A histidine stands on a β-strand of the RNA 2',3'-cyclic phosphodiesterase from Thermoprotei, in a site it shares with threonines, phenylalanines and many arginines and lysines. This site is the target of a 67-residue helical minibinder.

Target sequence: MVRLFIAIEIEDEDVLRRVIALRDEVLGCSKEREVKGVEDENIHLTLRFIGEVSESLVPAIINCLDRCSKYSQFTMELRGVGVFPSLSRPRVIWVGVKGGASELKTLRGVLDDCLRDIKRPEHQEFVPHITIARVKRRISGSCLRDFIMSHSDDLVGTSRVTKVVLKRSILKPQGPEYIDIHTVKLKGV

Starting binder: MSKFKTGLNEEEVEDLFEDFEEEYLEYGISSFTEEELQMIIELAKQLGNLPLYREAKRAAKQYLREQ

Folding the sequences together gives this model.
């Protein structure tokens, strides 16, 4: 069994640095490890979570991912910060996607269609987001709310999306380690 | 019909639900707010966890009677 997901990476180094800066800022709300930041090398957008599957299914998953090669490269606009599911019970602190969200949803639809016999469609609507931190314990005070409000519509940057990546997740005591299994390049213009 | 929407992917749903399970084991069902009970109901249904689903539905029903 292997734990898999399909990811979009932030390919622009300056944009990635800005996302990291937002992560570091919100970590300032954490006094006793209530908030755990996503490691620099692990920051990504999950296009499709697959979960635990037999290794024998990996070739079929790769074949599905290869279908993305006929779709054009695009620019994703990272804008705003937010929290899921809500400020009253925060779990995931994220940077949002505005420009490029429709292209991400198109790619997600291709994968959902192809993977339906391997993994049932997710119950929740796909909302593109880049997780920067996770809430592990209740946070007191207004710090998280103030962070969300002060950055709710900030332009973080734009980054080209040139590829989609199948990743394996290995859970370690210090956090997840991701291994690239297969990369599919989107069509150049 | 309104549907509870979290914005979470399935991995994130599993992680949140695990947190709810740990809190349930430590503090019991009465420790949850009405909003949290609705989250638990929806997530337990998605994950097929019938025992916690039933407990959360019973507790949420009690909340409505007290209004």
């Amino acid at each position: 069994m292997v734990r898999l997901f399909i990811a979009i990476e932030i390919e622009d180094e300056d944009v990635l640095r800005r996302v990291i800066a937002l992560r570091d800022e919100v970590l300032g709300c954490s006094k006793e490890r209530e908030v755990k930041g996503v490691e620099d090398e692990n920051i990504h957008l999950t296009l499709r979570f697959i979960g635990e599957v037999s290794e024998s299914l990996v070739p079929a998953i790769i074949n599905c991912l290869d279908r993305c090669s006929k779709y054009s490269q695009f620019t994703m606009e990272l804008r705003g910060v937010g929290v899921f599911p809500s400020l009253s019970r925060p779990r995931v602190i994220w940077v949002g996607v505005k420009g490029g969200a429709s292209e991400l949803k198109t790619l997600r639809g291709v994968l959902d269609d192809c993977l339906r016999d391997i993994k049932r469609p997710e119950h929740q609507e796909f909302v593109p987001h880049i997780t920067i931190a996770r809430v592990k314990r209740r946070i007191s005070g207004s710090c998280l709310r103030d962070f969300i409000m002060s950055h709710s519509d900030d332009l973080v940057g734009t980054s080209r999306v040139t590829k989609v990546v199948l990743k394996r997740s290995i859970l370690k005591p210090q956090g997840p380690e991701y291994i690239d299994i297969h990369t599919v390049k989107l069509k150049g213009v | 019909m309104s549907k509870f929407k979290t914005g979470l992917n399935e991995e994130e749903v599993e992680d949140l639900f695990e947190d709810f399970e740990e809190e349930y084991l430590e503090y019991g069902i009465s420790s949850f707010t009405e909003e949290e009970l609705q989250m638990i109901i929806e997530l337990a249904k998605q994950l097929g966890n019938l025992p916690l689903y039933r407990e959360a539905k019973r507790a949420a029903k009690q909340y409505l009677r007290e209004q």

Every structure and binding verdict here comes from computation rather than measurement. Each design makes one or more swaps in the incumbent, the best binder so far, and is judged against it.

## Design 1: Ser31Gly/Glu36Asp/Leu47Phe

On the binder's second helix, Glu36 forms a salt bridge with target Arg89. Leu47 on that helix and Ser31 in the preceding loop have no lasting partners.

Together the swaps are predicted to boost binding, and this becomes the incumbent. The binder shifts, Asp36 pairs with target Arg91, Gly31 grazes target Arg138, and Phe47 makes no steady contact. Binder Glu11 trades its salt bridge with target Arg3 for a hydrogen bond to target Thr46. The new seating may be responsible, but no single swap can be credited.

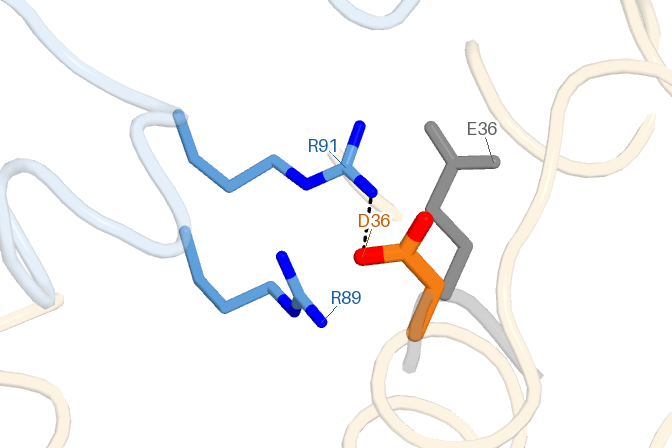
Glu36Asp near target Arg89 and Arg91 (blue), with the old side chain (gray) overlaid on the pose of the new one (orange). The close-ups each come from a single predicted structure, whose polar contacts are dashed; only those that persist from model to model count as bonds in the text.

## Design 2: Gln38Glu

Gln38, on the binder's second helix, has no regular contact with the target.

Predicted binding is essentially unchanged, so the incumbent stays. Glu38 finds no partner either, which probably explains why its charge matters little.

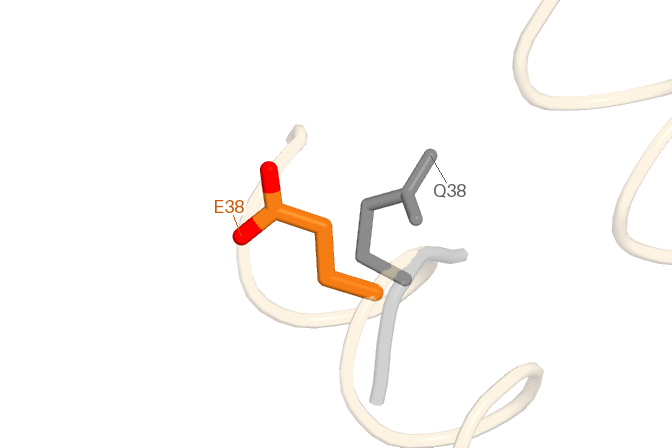
Gln38Glu, with no target residue near enough to draw.

## Design 3: Leu8Ile/Glu14Lys

Leu8, in the binder's opening loop, rests against target Phe84 and Val92. Glu14, on the first helix, pairs with target Arg3 and leans on target Phe49.

This design is predicted to diminish binding sharply and is dropped. Ile8 keeps Phe84 but loses Val92, while Lys14 turns to target Glu52. Branching nearer the backbone may spoil the hydrophobic fit, and losing the Arg3 salt bridge may also hurt.

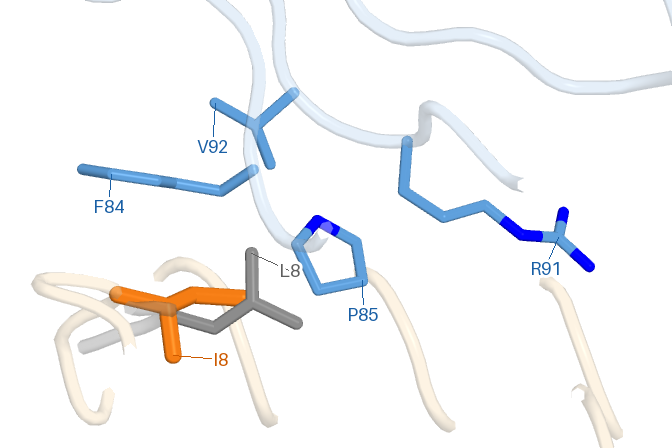
Leu8Ile among target Phe84, Pro85, Arg91 and Val92.

## Design 4: Ile29Lys/Gln38Glu

Neither Ile29, in the loop after the binder's first helix, nor Gln38 steadily touches the target.

The pair is predicted to boost binding greatly, and both swaps are kept. Neither new side chain engages the target, but among other adjustments binder Leu8 reaches target Pro85 and binder Asp19 pairs with target Lys36. Since Gln38Glu alone is neutral, Ile29Lys probably drives the gain, alone or with it, though the contacts do not reveal how.

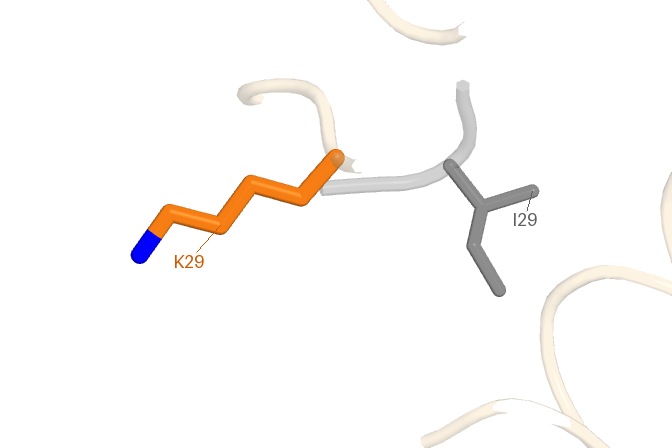
Ile29Lys, with the old binder overlaid on the new pose and no target residue in range.

## Design 5: Glu10Arg

Glu10 starts the binder's first helix, lying against target Phe49 and forming a salt bridge with target Lys119. It also makes a backbone hydrogen bond to target Glu122, whose like charge is close by.

Reversing the charge is predicted to diminish binding severely, and the incumbent stands. Arg10 retains Phe49 and Glu122 but loses Lys119. Attraction to the lysine apparently outweighs any repulsion from the glutamate.

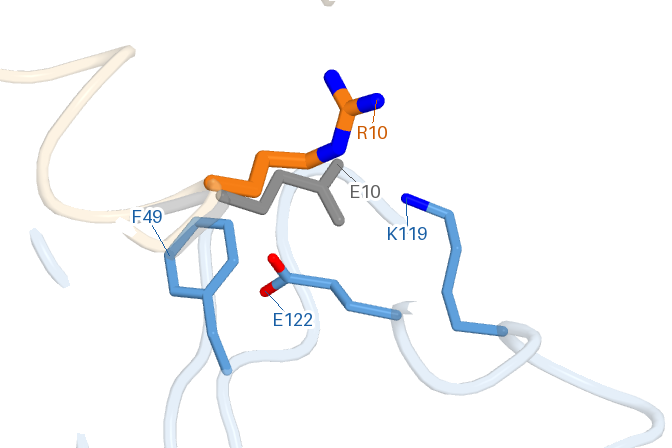
Glu10Arg beside target Phe49, Lys119 and Glu122.

## Design 6: Glu21Leu

Glu21 sits on the binder's first helix without a steady target partner.

Leucine here is predicted to boost binding and is carried forward. It too stays off the target, although binder Phe47 now meets target Gln124. The effect may be indirect, perhaps through the binder's own packing.

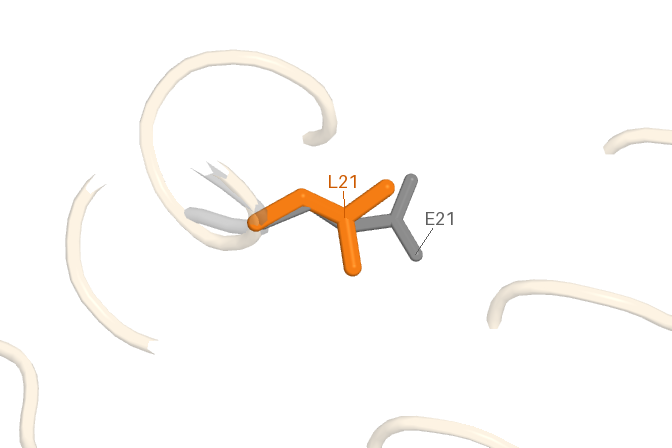
Glu21Leu, with no target residue close enough to show.

## Design 7: Leu16Lys/Phe47Tyr

Leu16, midway along the binder's first helix, lies against target Arg91. Binder Phe47 touches target Glu122 and Gln124.

The swaps are predicted to diminish binding drastically, and neither is kept. No reliable arrangement of the complex emerges, so new contacts cannot be read. Repulsion between Lys16 and Arg91 is plausible, though the tyrosine may contribute.

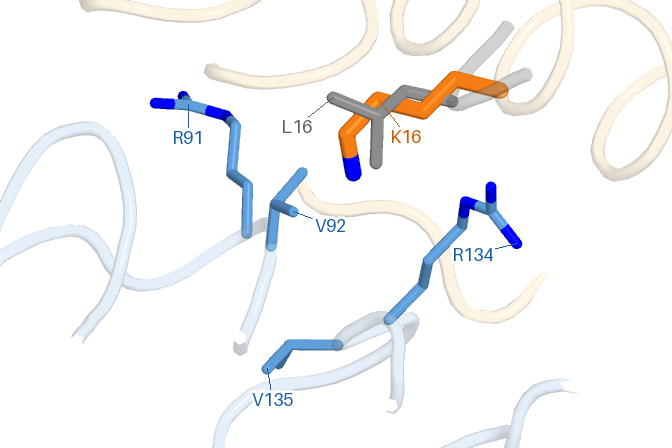
Leu16Lys with target Arg91, Val92, Arg134 and Val135.

## Design 8: Gly7Pro/Asp15Glu/Phe47Tyr

Gly7, in the binder's opening loop, brushes target Phe84 and Gln124. Asp15, on the first helix, pairs with target Arg3 and rests on target Arg134, while Phe47 meets target Glu122 and Gln124.

The incumbent survives, as this combination is predicted to diminish binding. The longer Glu15 moves its salt bridge to Arg134, Pro7 grazes only Gln124, and Tyr47 hydrogen-bonds to that glutamine. Binder Glu12 also loses its hydrogen bond to target Thr131. That loss or the departure from Arg3 could explain the decline.

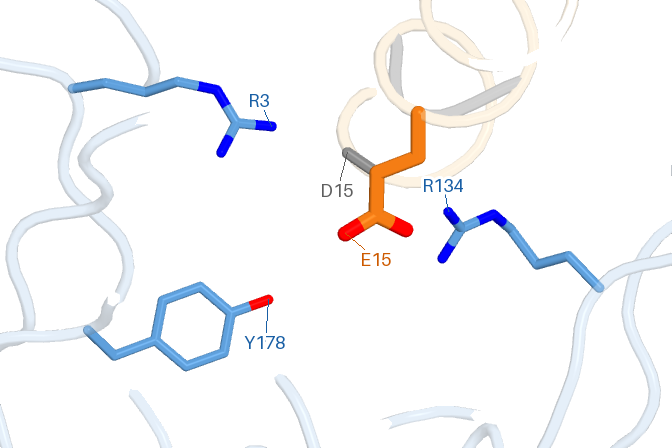
Asp15Glu near target Arg3, Arg134 and Tyr178.

## Design 9: Thr6Glu/Glu10Arg/Glu22Tyr

Thr6, in the binder's opening loop, sits against target Pro85. On the first helix, Glu10 and Glu22 pair with target Lys119 and Lys36, respectively.

These changes are predicted to diminish binding steeply and are discarded. Glu6 scarcely reaches Pro85, Arg10 faces the like charge of Lys119, and Tyr22 exchanges its salt bridge for packing against target Leu171, Lys172 and Pro173. Given Design 5, Glu10Arg may suffice to explain the drop.

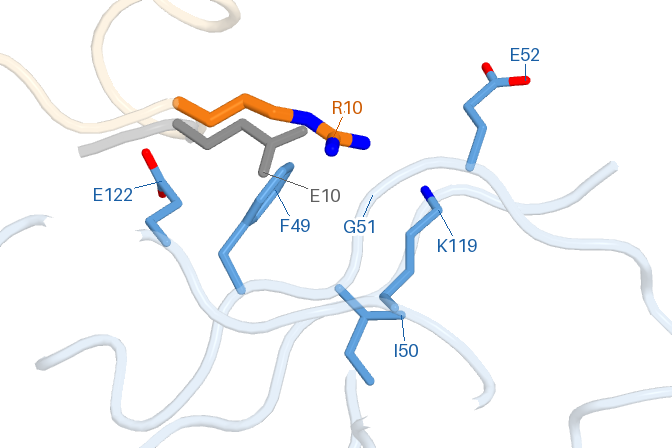
Glu10Arg amid target residues including Phe49, Glu52, Lys119 and Glu122.

## Design 10: Tyr27Arg

Tyr27, at the end of the binder's first helix, only skims target Arg33.

Arginine is predicted to diminish binding by a wide margin, so the tyrosine stays. Arg27 lies near target Arg137, the binder moves, and binder Glu11 loses hold of target Thr46. Repulsion at the edge seems able to disturb the whole interface.

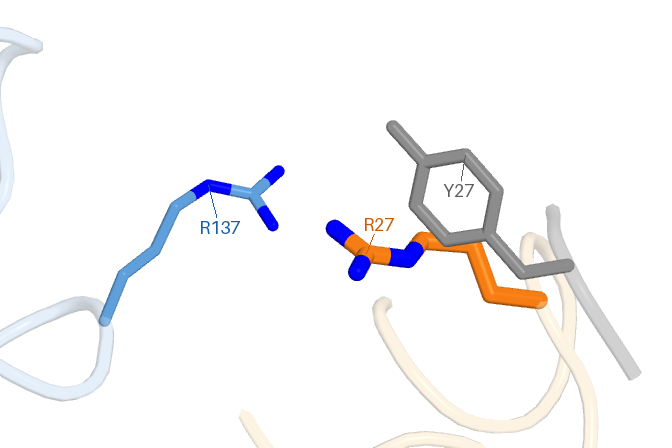
Tyr27Arg beside target Arg137, with the old binder overlaid on the new pose.

## Design 11: Glu11Gln/Glu12Ile

On the binder's first helix, Glu11 hydrogen-bonds to target Thr46 and touches target Phe49. Glu12 lies on target Val92 and hydrogen-bonds to the target's strand histidine, His129, and to nearby Thr131.

Replacing both is predicted to diminish binding heavily, and the incumbent remains. Gln11 preserves the old contacts, but Ile12 touches only target Phe84, and the binder shifts. Isoleucine's side chain cannot hydrogen-bond, making it the likelier cause, although neither swap is tested alone.

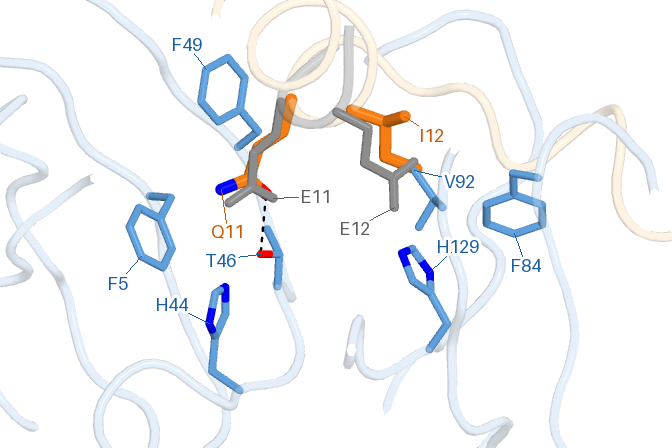
Glu11Gln/Glu12Ile among target residues including Thr46, Phe49, Phe84, Val92 and His129.

## Design 12: Asp19Glu

From the binder's first helix, Asp19 forms salt bridges with target Lys36 and Arg134 and rests against target Lys136.

The longer acid is predicted to diminish binding and is not adopted. Glu19 holds only Lys36, while Arg134 pairs with binder Asp15. The extra methylene probably carries the carboxylate out of position for serving both partners.

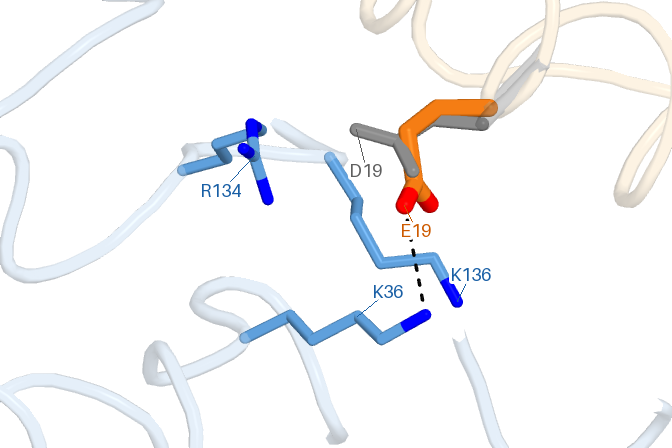
Asp19Glu with target Lys36, Arg134 and Lys136.

## Design 13: Asp19Tyr

Binder Asp19, in contact with target Lys36, Arg134 and Lys136, now becomes aromatic.

This swap is predicted to diminish binding greatly, so aspartate stays. Tyr19 lies against Arg134 and Lys136 but forms no salt bridge. Read with Design 12, this suggests that length matters here and charge matters more.

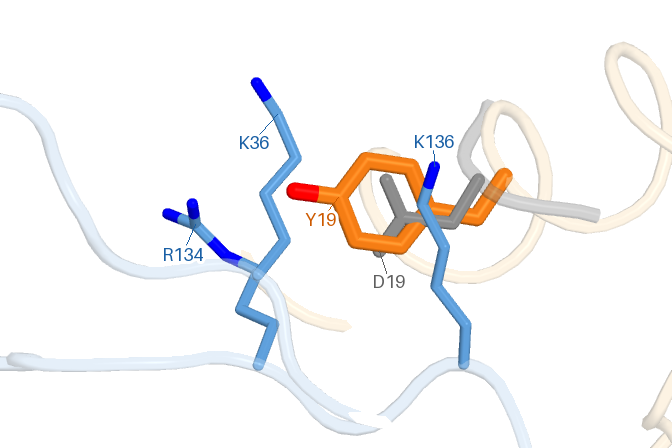
Asp19Tyr with target Lys36, Arg134 and Lys136.

## Design 14: Asn9Asp/Glu23Arg

Asn9, in the binder's opening loop, lightly touches target Glu122, Gln124 and His129. Glu23, late in the first helix, pairs with target Lys136 and Arg137.

The design is set aside because it is predicted to diminish binding sharply. Asp9 remains marginal, whereas Arg23 loses the salt bridges and brings positive charge near target Arg91 and Arg137. That reversal is the likelier explanation, though it is not isolated.

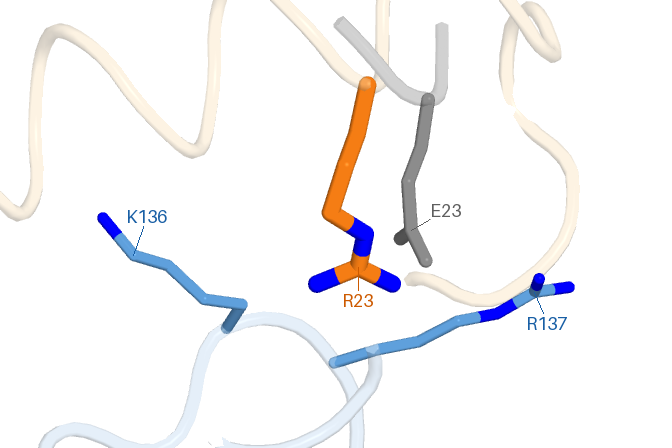
Glu23Arg near target Lys136 and Arg137, with the old binder overlaid on the new pose.

## Design 15: Met1Lys/Leu8Ile/Glu10Val

The binder's terminal Met1 has no steady partner. Its Leu8 nestles against target Phe84, Pro85 and Val92, and its Glu10 pairs with target Lys119.

Taken together, the swaps are predicted to diminish binding severely, and none is retained. Lys1 stays free, Ile8 again loses Val92, and Val10 cannot pair with Lys119. These losses echo Designs 3 and 5, and either could be responsible.

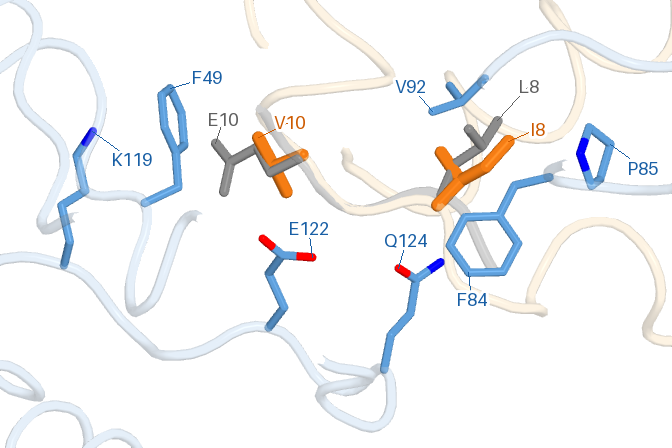
Leu8Ile/Glu10Val with target residues including Phe49, Phe84, Val92 and Lys119.

## What the target wants

The best binder overall is Design 6, which carries Glu21Leu/Ile29Lys/Ser31Gly/Glu36Asp/Gln38Glu/Leu47Phe. These swaps are predicted to boost binding greatly over the start, with a confidently modelled interface.

Final binder: MSKFKTGLNEEEVEDLFEDFLEEYLEYGKSGFTEEDLEMIIELAKQFGNLPLYREAKRAAKQYLREQ

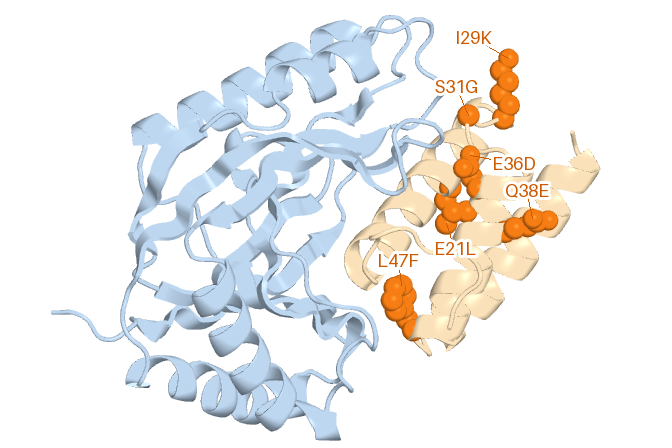
The final complex, with the target pale blue, the binder pale orange and side chains that differ from the start as orange spheres.

The predictions favor an acidic face on the binder's first helix. Its Glu10 pairs with target Lys119, its Glu14 and Asp15 with target Arg3, its Glu22 with target Lys36, and its Glu23 with target Lys136 and Arg137. Binder position 19 prefers the short aspartate, which reaches target Lys36 and Arg134. Polar side chains suit binder positions 11 and 12, for hydrogen bonds to target Thr46, His129 and Thr131.

Around this face, the favored model sets binder Leu8 on target Phe84, Pro85 and Val92, binder Leu16 and Phe32 against target Arg91, and binder acids Glu35 and Asp36 beside target Arg89. Positions off the interface, such as binder 21 and 29, also deserve attention. The predictions argue against positive charge facing the target's basic residues and against lengthening or neutralizing binder Asp19. More tentatively, since these swaps never come alone, they disfavor isoleucine at binder positions 8 and 12.